Single mutations in a nanobody against a bacterial carrier domain-containing protein

Target, carrier domain-containing protein: MSPNDLKLRDLLVEILLIDDEQYRDENGPDAIETWDSLAMVRIAMAVEEAFGYGMTPEEMVSLDSIGDIKAILRAHDTRFDG

Starting nanobody, numbered sequentially along the chain: QVQLQESGGGLVQAGGSLRLSCAASAALSDDWAMGWYRQAPGKERAAAAAALGPDRSDAADSVKGRFTISRDNAKNTVYLQMNSLKPEDTAVYYCAAFRIGPGSSVYWGQGTQVTVSS

Co-folded model of the target and the binder:
Amino acid sequence: MSPNDLKLRDLLVEILLIDDEQYRDENGPDAIETWDSLAMVRIAMAVEEAFGYGMTPEEMVSLDSIGDIKAILRAHDTRFDG
Amino acid sequence: QVQLQESGGGLVQAGGSLRLSCAASAALSDDWAMGWYRQAPGKERAAAAAALGPDRSDAADSVKGRFTISRDNAKNTVYLQMNSLKPEDTAVYYCAAFRIGPGSSVYWGQGTQVTVSS
Repeated sequence: MSPNDLKLRDLLVEILLIDDEQYRDENGPDAIETWDSLAMVRIAMAVEEAFGYGMTPEEMVSLDSIGDIKAILRAHDTRFDG
Repeated sequence: QVQLQESGGGLVQAGGSLRLSCAASAALSDDWAMGWYRQAPGKERAAAAAALGPDRSDAADSVKGRFTISRDNAKNTVYLQMNSLKPEDTAVYYCAAFRIGPGSSVYWGQGTQVTVSS
């Protein structure tokens, strides 16, 4: 698990009140009941602090999964490989 | 279609305070987030604070303890109280409203300039 995976997991676990096992690329708001619109903003603020990129509301409303967060961050020079 | 109208921006000395208001043209239910984004010169637009209903809110670490968001559903208005202002708070502040999930939408205001002089 890369350092950036650990950072993203830890912020999601804290904000969404989930278990480490729920940190999976396919999980998103449909699978995680605590992931509402305020949680999405909290995630965006924490991601900006941790990775330097602030997701827009347009990006936030189009997200379906943790994997989509990682895709956005990869497009803005964040690496998730070991 | 919901229109958002910001007010309250201006020029203020460092250490001063401003209160921004954002009035929505229609009521938004408590599953909508309403919040403030800011765009400093040469930077991307970023979240400053957001609220979901009157009791749930958060602010970005850079402004936490200095900025307080509140939402008055009876007036369809969200407020940003900005205290202890610093020159790095200089930005255009945009009101936004959005909801994730089915039927998601994003609404933006036109922005209000906040300038903090040293």

All structures and binding outcomes here are computed predictions, and none has been tested by experiment.

1. In the A33H variant, the predicted interaction with the target was weakened. In CDR1, A33 had packed against target S37, whereas histidine hydrogen-bonded to it and reached target V41. However, binder D31 lost its backbone hydrogen bond to S37, and binder A47 and A50 lost their packing on target M45 and V41. The larger ring probably shifted the binder at a cost that new contacts did not repay.

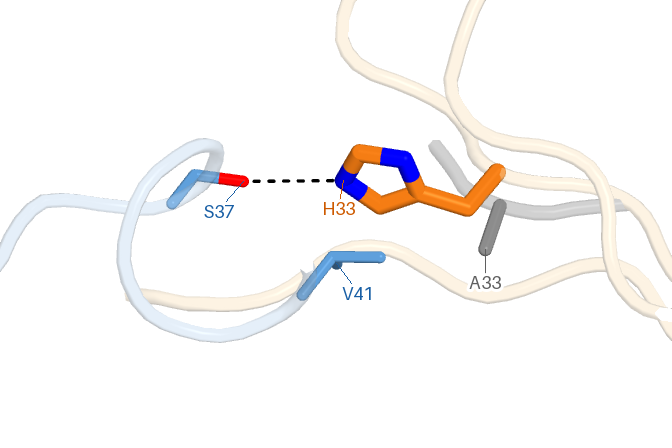
A33H beside target S37 and V41, with the parent laid onto the new pose (old side chain gray, new orange, target residues blue). In every panel, a dashed line is a polar contact in that particular model; some don't hold up in repeat predictions, and the text doesn't count them.

2. The A33S variant was predicted to associate much less readily than the parent. Serine only grazed target S37. Binder A47 lost target M45, and binder S57 and D58 lost a backbone hydrogen bond and packing, respectively, with target R42. Even a small polar group thus seemed to unsettle the fit that alanine allowed.

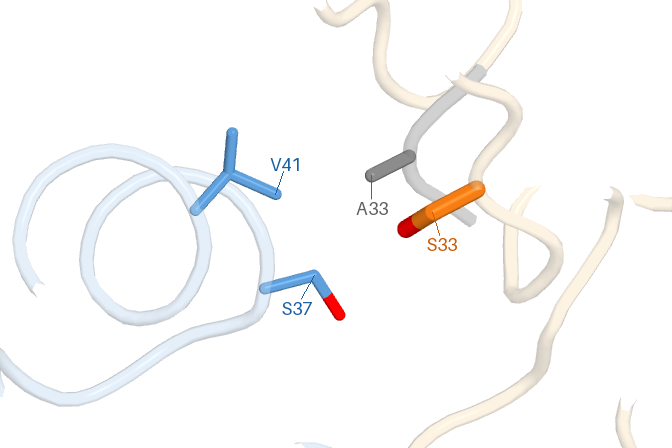
A33S with target S37 and V41.

3. Carrying S57I, the nanobody was predicted to bind much as the parent did. The CDR2 serine had made a backbone hydrogen bond to target R42, while isoleucine made no lasting contact. That bond appeared dispensable, and the starting design remained the parent.

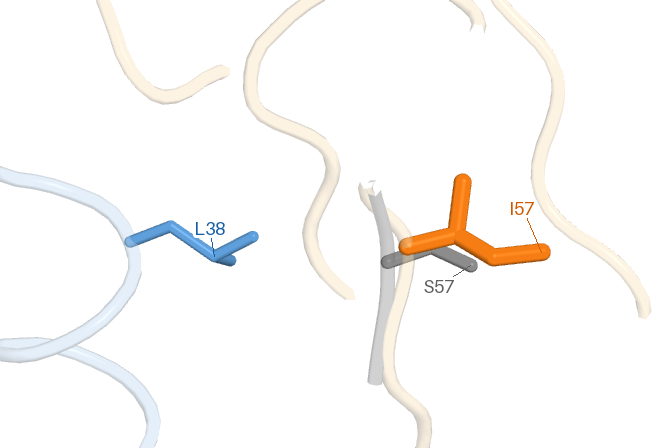
S57I with target L38.

4. The predicted effect of S104G on binding was an improvement. In CDR3, S104 had rested against target V61, and glycine gave up this contact. The contacts did not explain the gain, although glycine may have eased the turn of the loop. This variant became the parent.

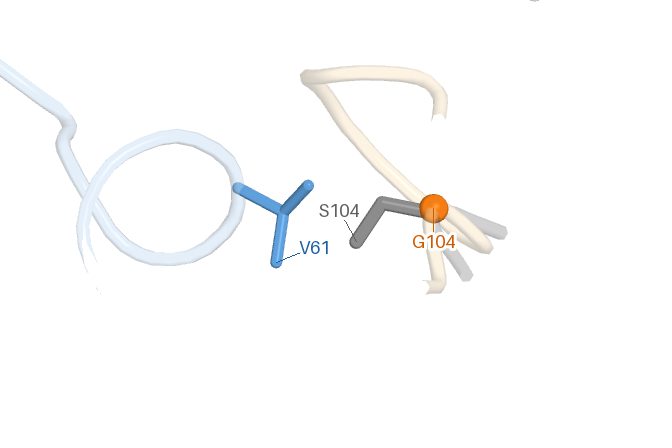
S104G with target V61.

5. With R56I, binding was predicted to be looser than the parent's. In CDR2, R56 had formed a salt bridge with target D36 and packed on target L38, while lying near the like-charged target R42. Isoleucine kept only the L38 contact, and binder S57 lost its bond to R42. The salt bridge was probably worth more than relief from the repulsion.

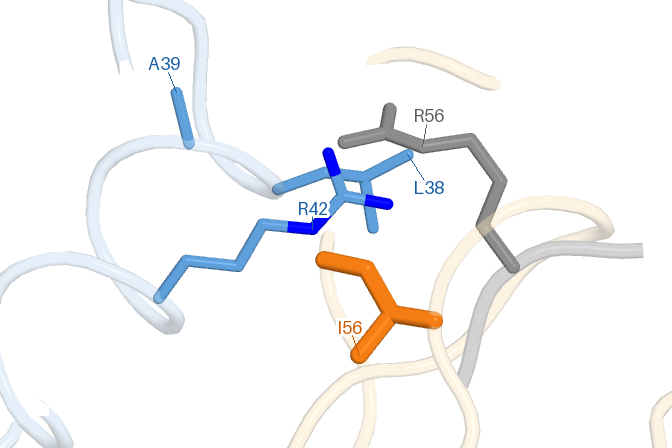
R56I with target L38, A39 and R42, with the parent laid onto the new pose.

6. Introducing S57T conserved the predicted affinity. Threonine retained the backbone hydrogen bond to target R42. Since serine, threonine and isoleucine performed alike, this side chain seemed to matter little, and the parent was kept.

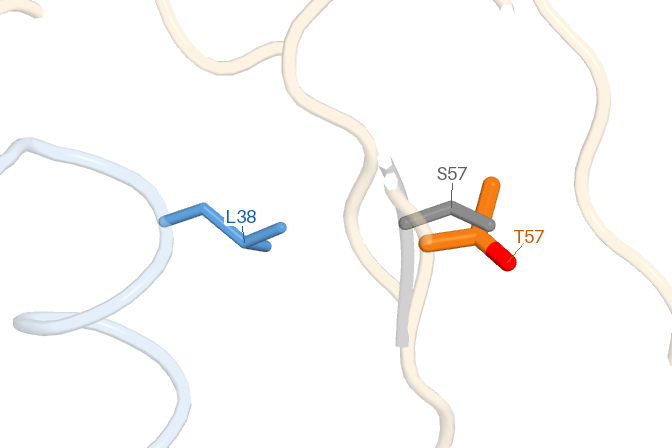
S57T with target L38.

7. In the I100F variant, the modelled interaction was weakened. In CDR3, I100 had nestled among target P29, W35, D36, S37, M40 and V61, with a backbone hydrogen bond to S37. Phenylalanine kept the bond and reached target M60, but lost P29, W35 and D36. The flat ring apparently fitted this largely nonpolar pocket less well.

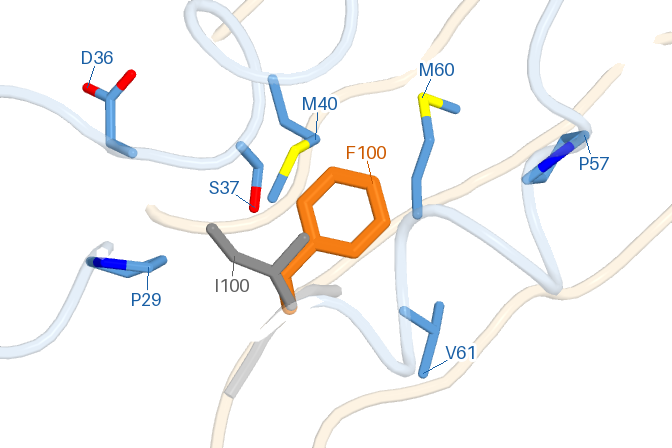
I100F with target P29, D36, S37, M40, P57, M60 and V61.

8. The I100V variant was predicted to associate less readily than the parent. Valine preserved the backbone bond and the packing on target D36, S37 and M40, but no longer reached P29, W35 or V61. One carbon shorter than isoleucine, it probably left the pocket underfilled.

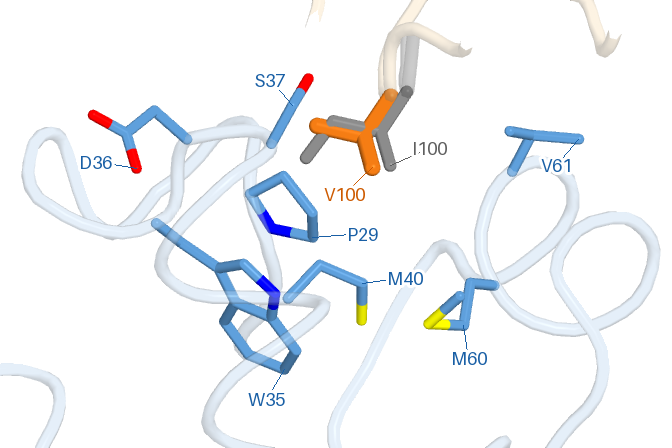
I100V with target P29, W35, D36, S37, M40, M60 and V61.

9. Carrying I100L, the nanobody was predicted to be a weaker binder than the parent. Leucine retained most of the isoleucine contacts but lost target P29 and W35. Because the two residues are isomers, the result suggested that the position of the branch mattered as well as volume.

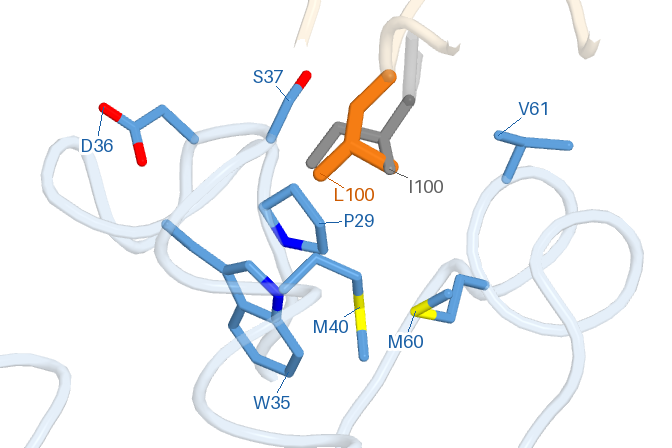
I100L with target P29, W35, D36, S37, M40, M60 and V61.

10. The predicted effect of I100D on binding was a large reduction. Aspartate kept the backbone bond to target S37 but packed only on M40. Beyond the lost packing, placing a carboxylate among nonpolar residues and near target D36 was probably costly.

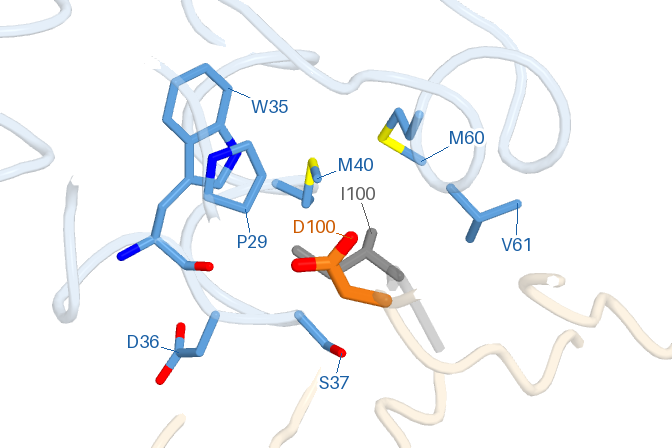
I100D with target P29, W35, D36, S37, M40, M60 and V61.

11. With A33Q, binding was predicted to be far looser than the parent's. Glutamine added target V41 to the S37 contact, but binder A47 and A50 lost their packing, as with histidine, and the salt bridge from binder R56 to target D36 broke. Each replacement for alanine was larger and more polar, and each disrupted contacts elsewhere, suggesting a snug site.

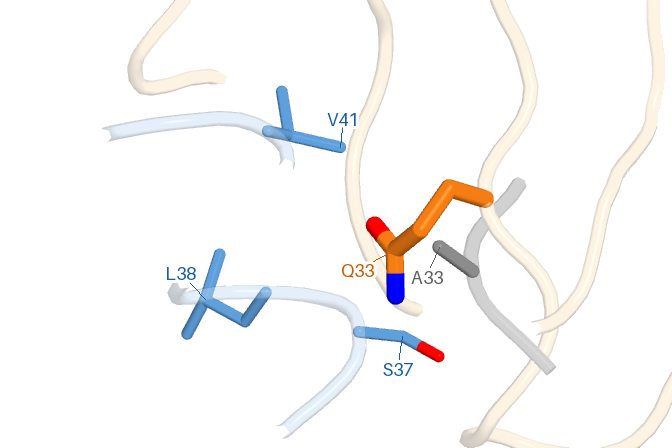
A33Q with target S37, L38 and V41.

12. Introducing F98L improved the predicted affinity. In CDR3, F98 had lain on a hydrophobic patch formed by target V41, P57, M60 and V61, and leucine retained all but M60. The smaller side chain may have sat more comfortably, though no new contact accounted for the gain. The parent now carried F98L+S104G.

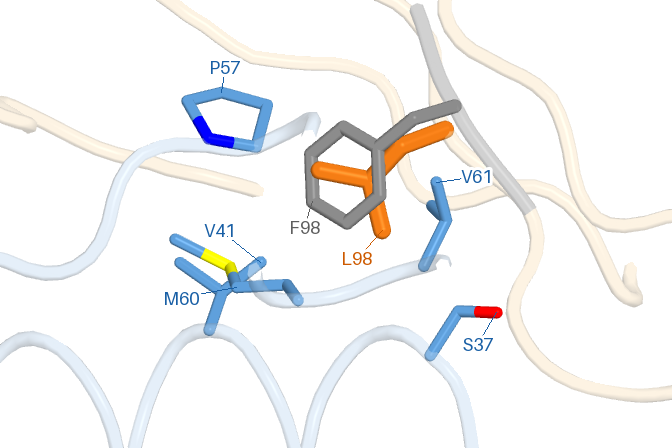
F98L with target S37, V41, P57, M60 and V61.

13. When I100F was made in this new parent, the predicted interaction was greatly weakened. Phenylalanine packed only on target S37 and M40, the backbone bond to S37 disappeared, and binder L98 lost target V41. The penalty exceeded that in variant 7, suggesting that the fits at binder positions 98 and 100 were linked.

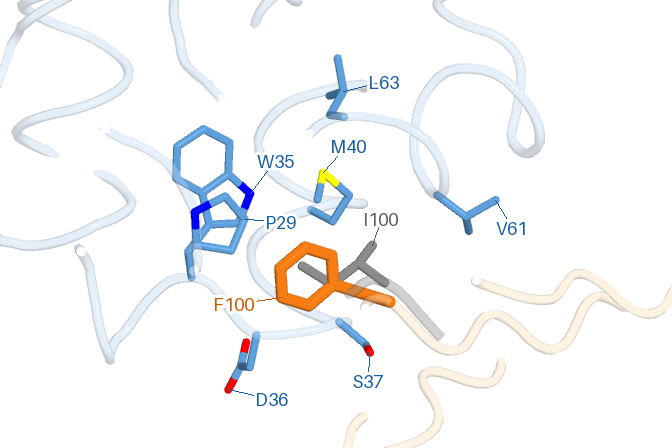
I100F with target P29, W35, D36, S37, M40, V61 and L63.

14. The S105M variant was predicted to associate about as readily as the parent. Both side chains at this CDR3 position only skimmed target V61. Binder D58 picked up packing on target M45, while binder V106 lost target E58. Methionine apparently found little surface to bury, and the mutation was not retained.

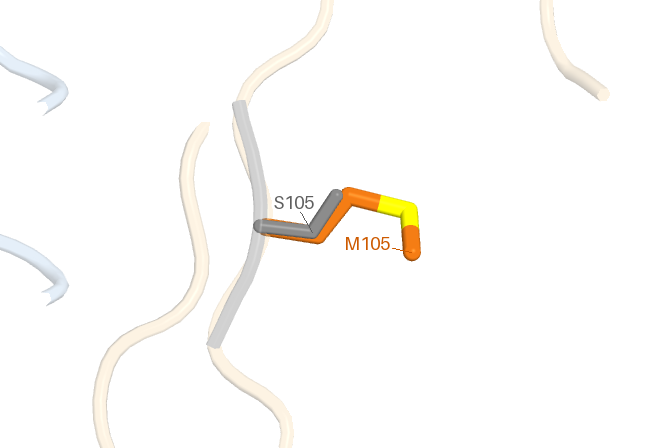
S105M, with no target residue near enough to be drawn.

15. Carrying L98K, the nanobody was predicted to be a far weaker binder than the parent. Leucine had covered target V41, P57 and V61, but with lysine the complex could not be modelled reliably, so its contacts were unknown. A charge was plausibly ill suited to a patch that had accepted both phenylalanine and leucine.

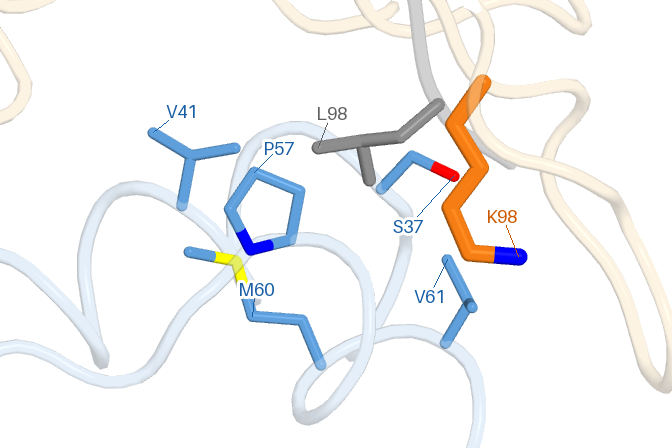
L98K laid onto the parent's pose, with target S37, V41, P57, M60 and V61.

16. The predicted effect of I100G on binding was a reduction. Glycine merely brushed target S37, M40 and V61, and both the pocket packing and the backbone bond were lost, although binder D58 gained target M45. The penalty was milder than that of phenylalanine in the same parent, so an empty pocket may have cost less than an ill-fitting occupant.

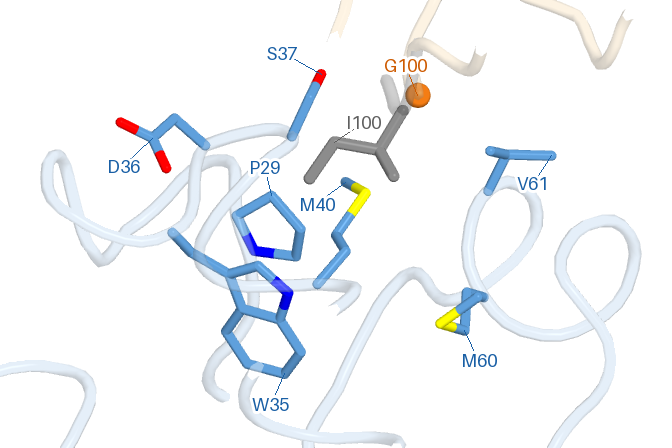
I100G with target P29, W35, D36, S37, M40, M60 and V61.

17. With L52G, binding was predicted to be tighter than the parent's. In CDR2, L52 had packed on target L38, which glycine scarcely touched. Binder D58 gained packing on target M45, but it had also done so in variants 14 and 16 without net benefit. Relief of crowding or a freer loop was a possible cause, which the contacts did not establish. The parent became L52G+F98L+S104G.

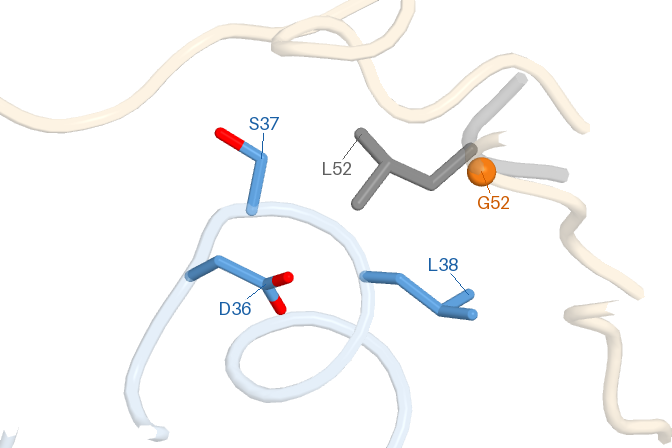
L52G with target D36, S37 and L38.

18. Introducing R99P severely compromised the predicted affinity. In CDR3, R99 had only lightly touched target S37 and V61, and proline made no persistent contact. Its neighbours shifted: binder L98 exchanged target P57 for M60, and binder I100 lost target P29 and W35. Proline probably constrained the backbone that positioned both side chains, and the parent was kept.

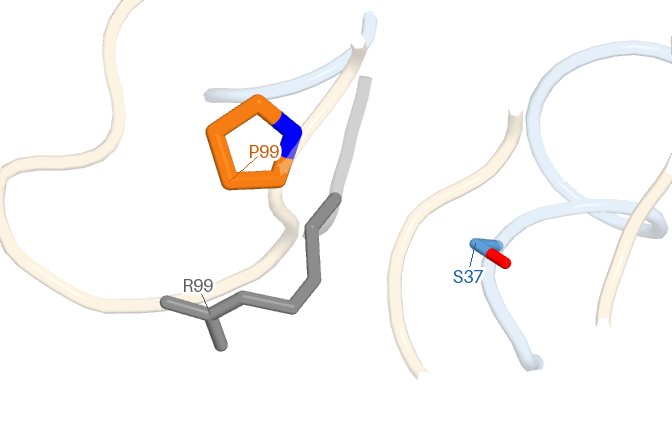
R99P with target S37.

The best design was L52G+F98L+S104G, which had a confidently modelled interface and was predicted to bind far better than the starting nanobody.

Final sequence: QVQLQESGGGLVQAGGSLRLSCAASAALSDDWAMGWYRQAPGKERAAAAAAGGPDRSDAADSVKGRFTISRDNAKNTVYLQMNSLKPEDTAVYYCAALRIGPGGSVYWGQGTQVTVSS

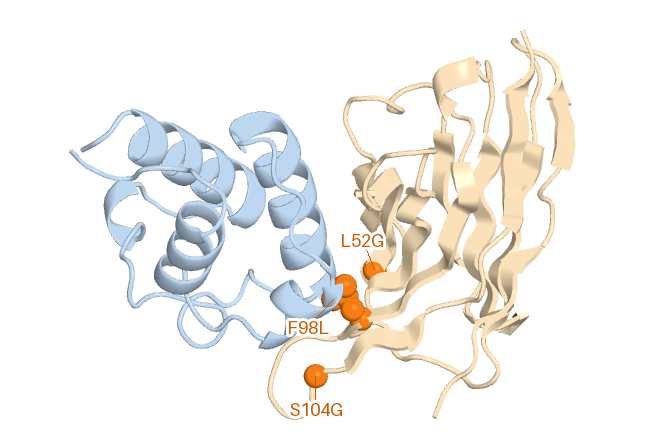
The final complex, with the target pale blue, the binder pale orange and the side chains that differ from the start shown as orange spheres.

For this target, the predictions favored a closely fitted, hydrophobic CDR3. Binder position 100 did best as isoleucine, filling the pocket lined by target P29, W35, M40 and V61 while its backbone bonded to target S37. Position 98 favored leucine over phenylalanine on target V41, P57 and V61. Around these, the models favored alanine at binder position 33, against target S37, and arginine at 56, paired with target D36. The salt bridge from binder D58 to target R42 and the packing of binder Y37, V106 and W108 on target P57 persisted, but were not tested by mutation.

Glycine was favored at binder positions 52 and 104, and positions 57 and 105 tolerated the changes tried. Every retained mutation made a side chain smaller, so extra contact was not a dependable guide to predicted affinity. The predictions argued against charge at binder positions 98 and 100, other shapes at 100, larger or polar residues at 33, loss of the arginine at 56, and proline at 99.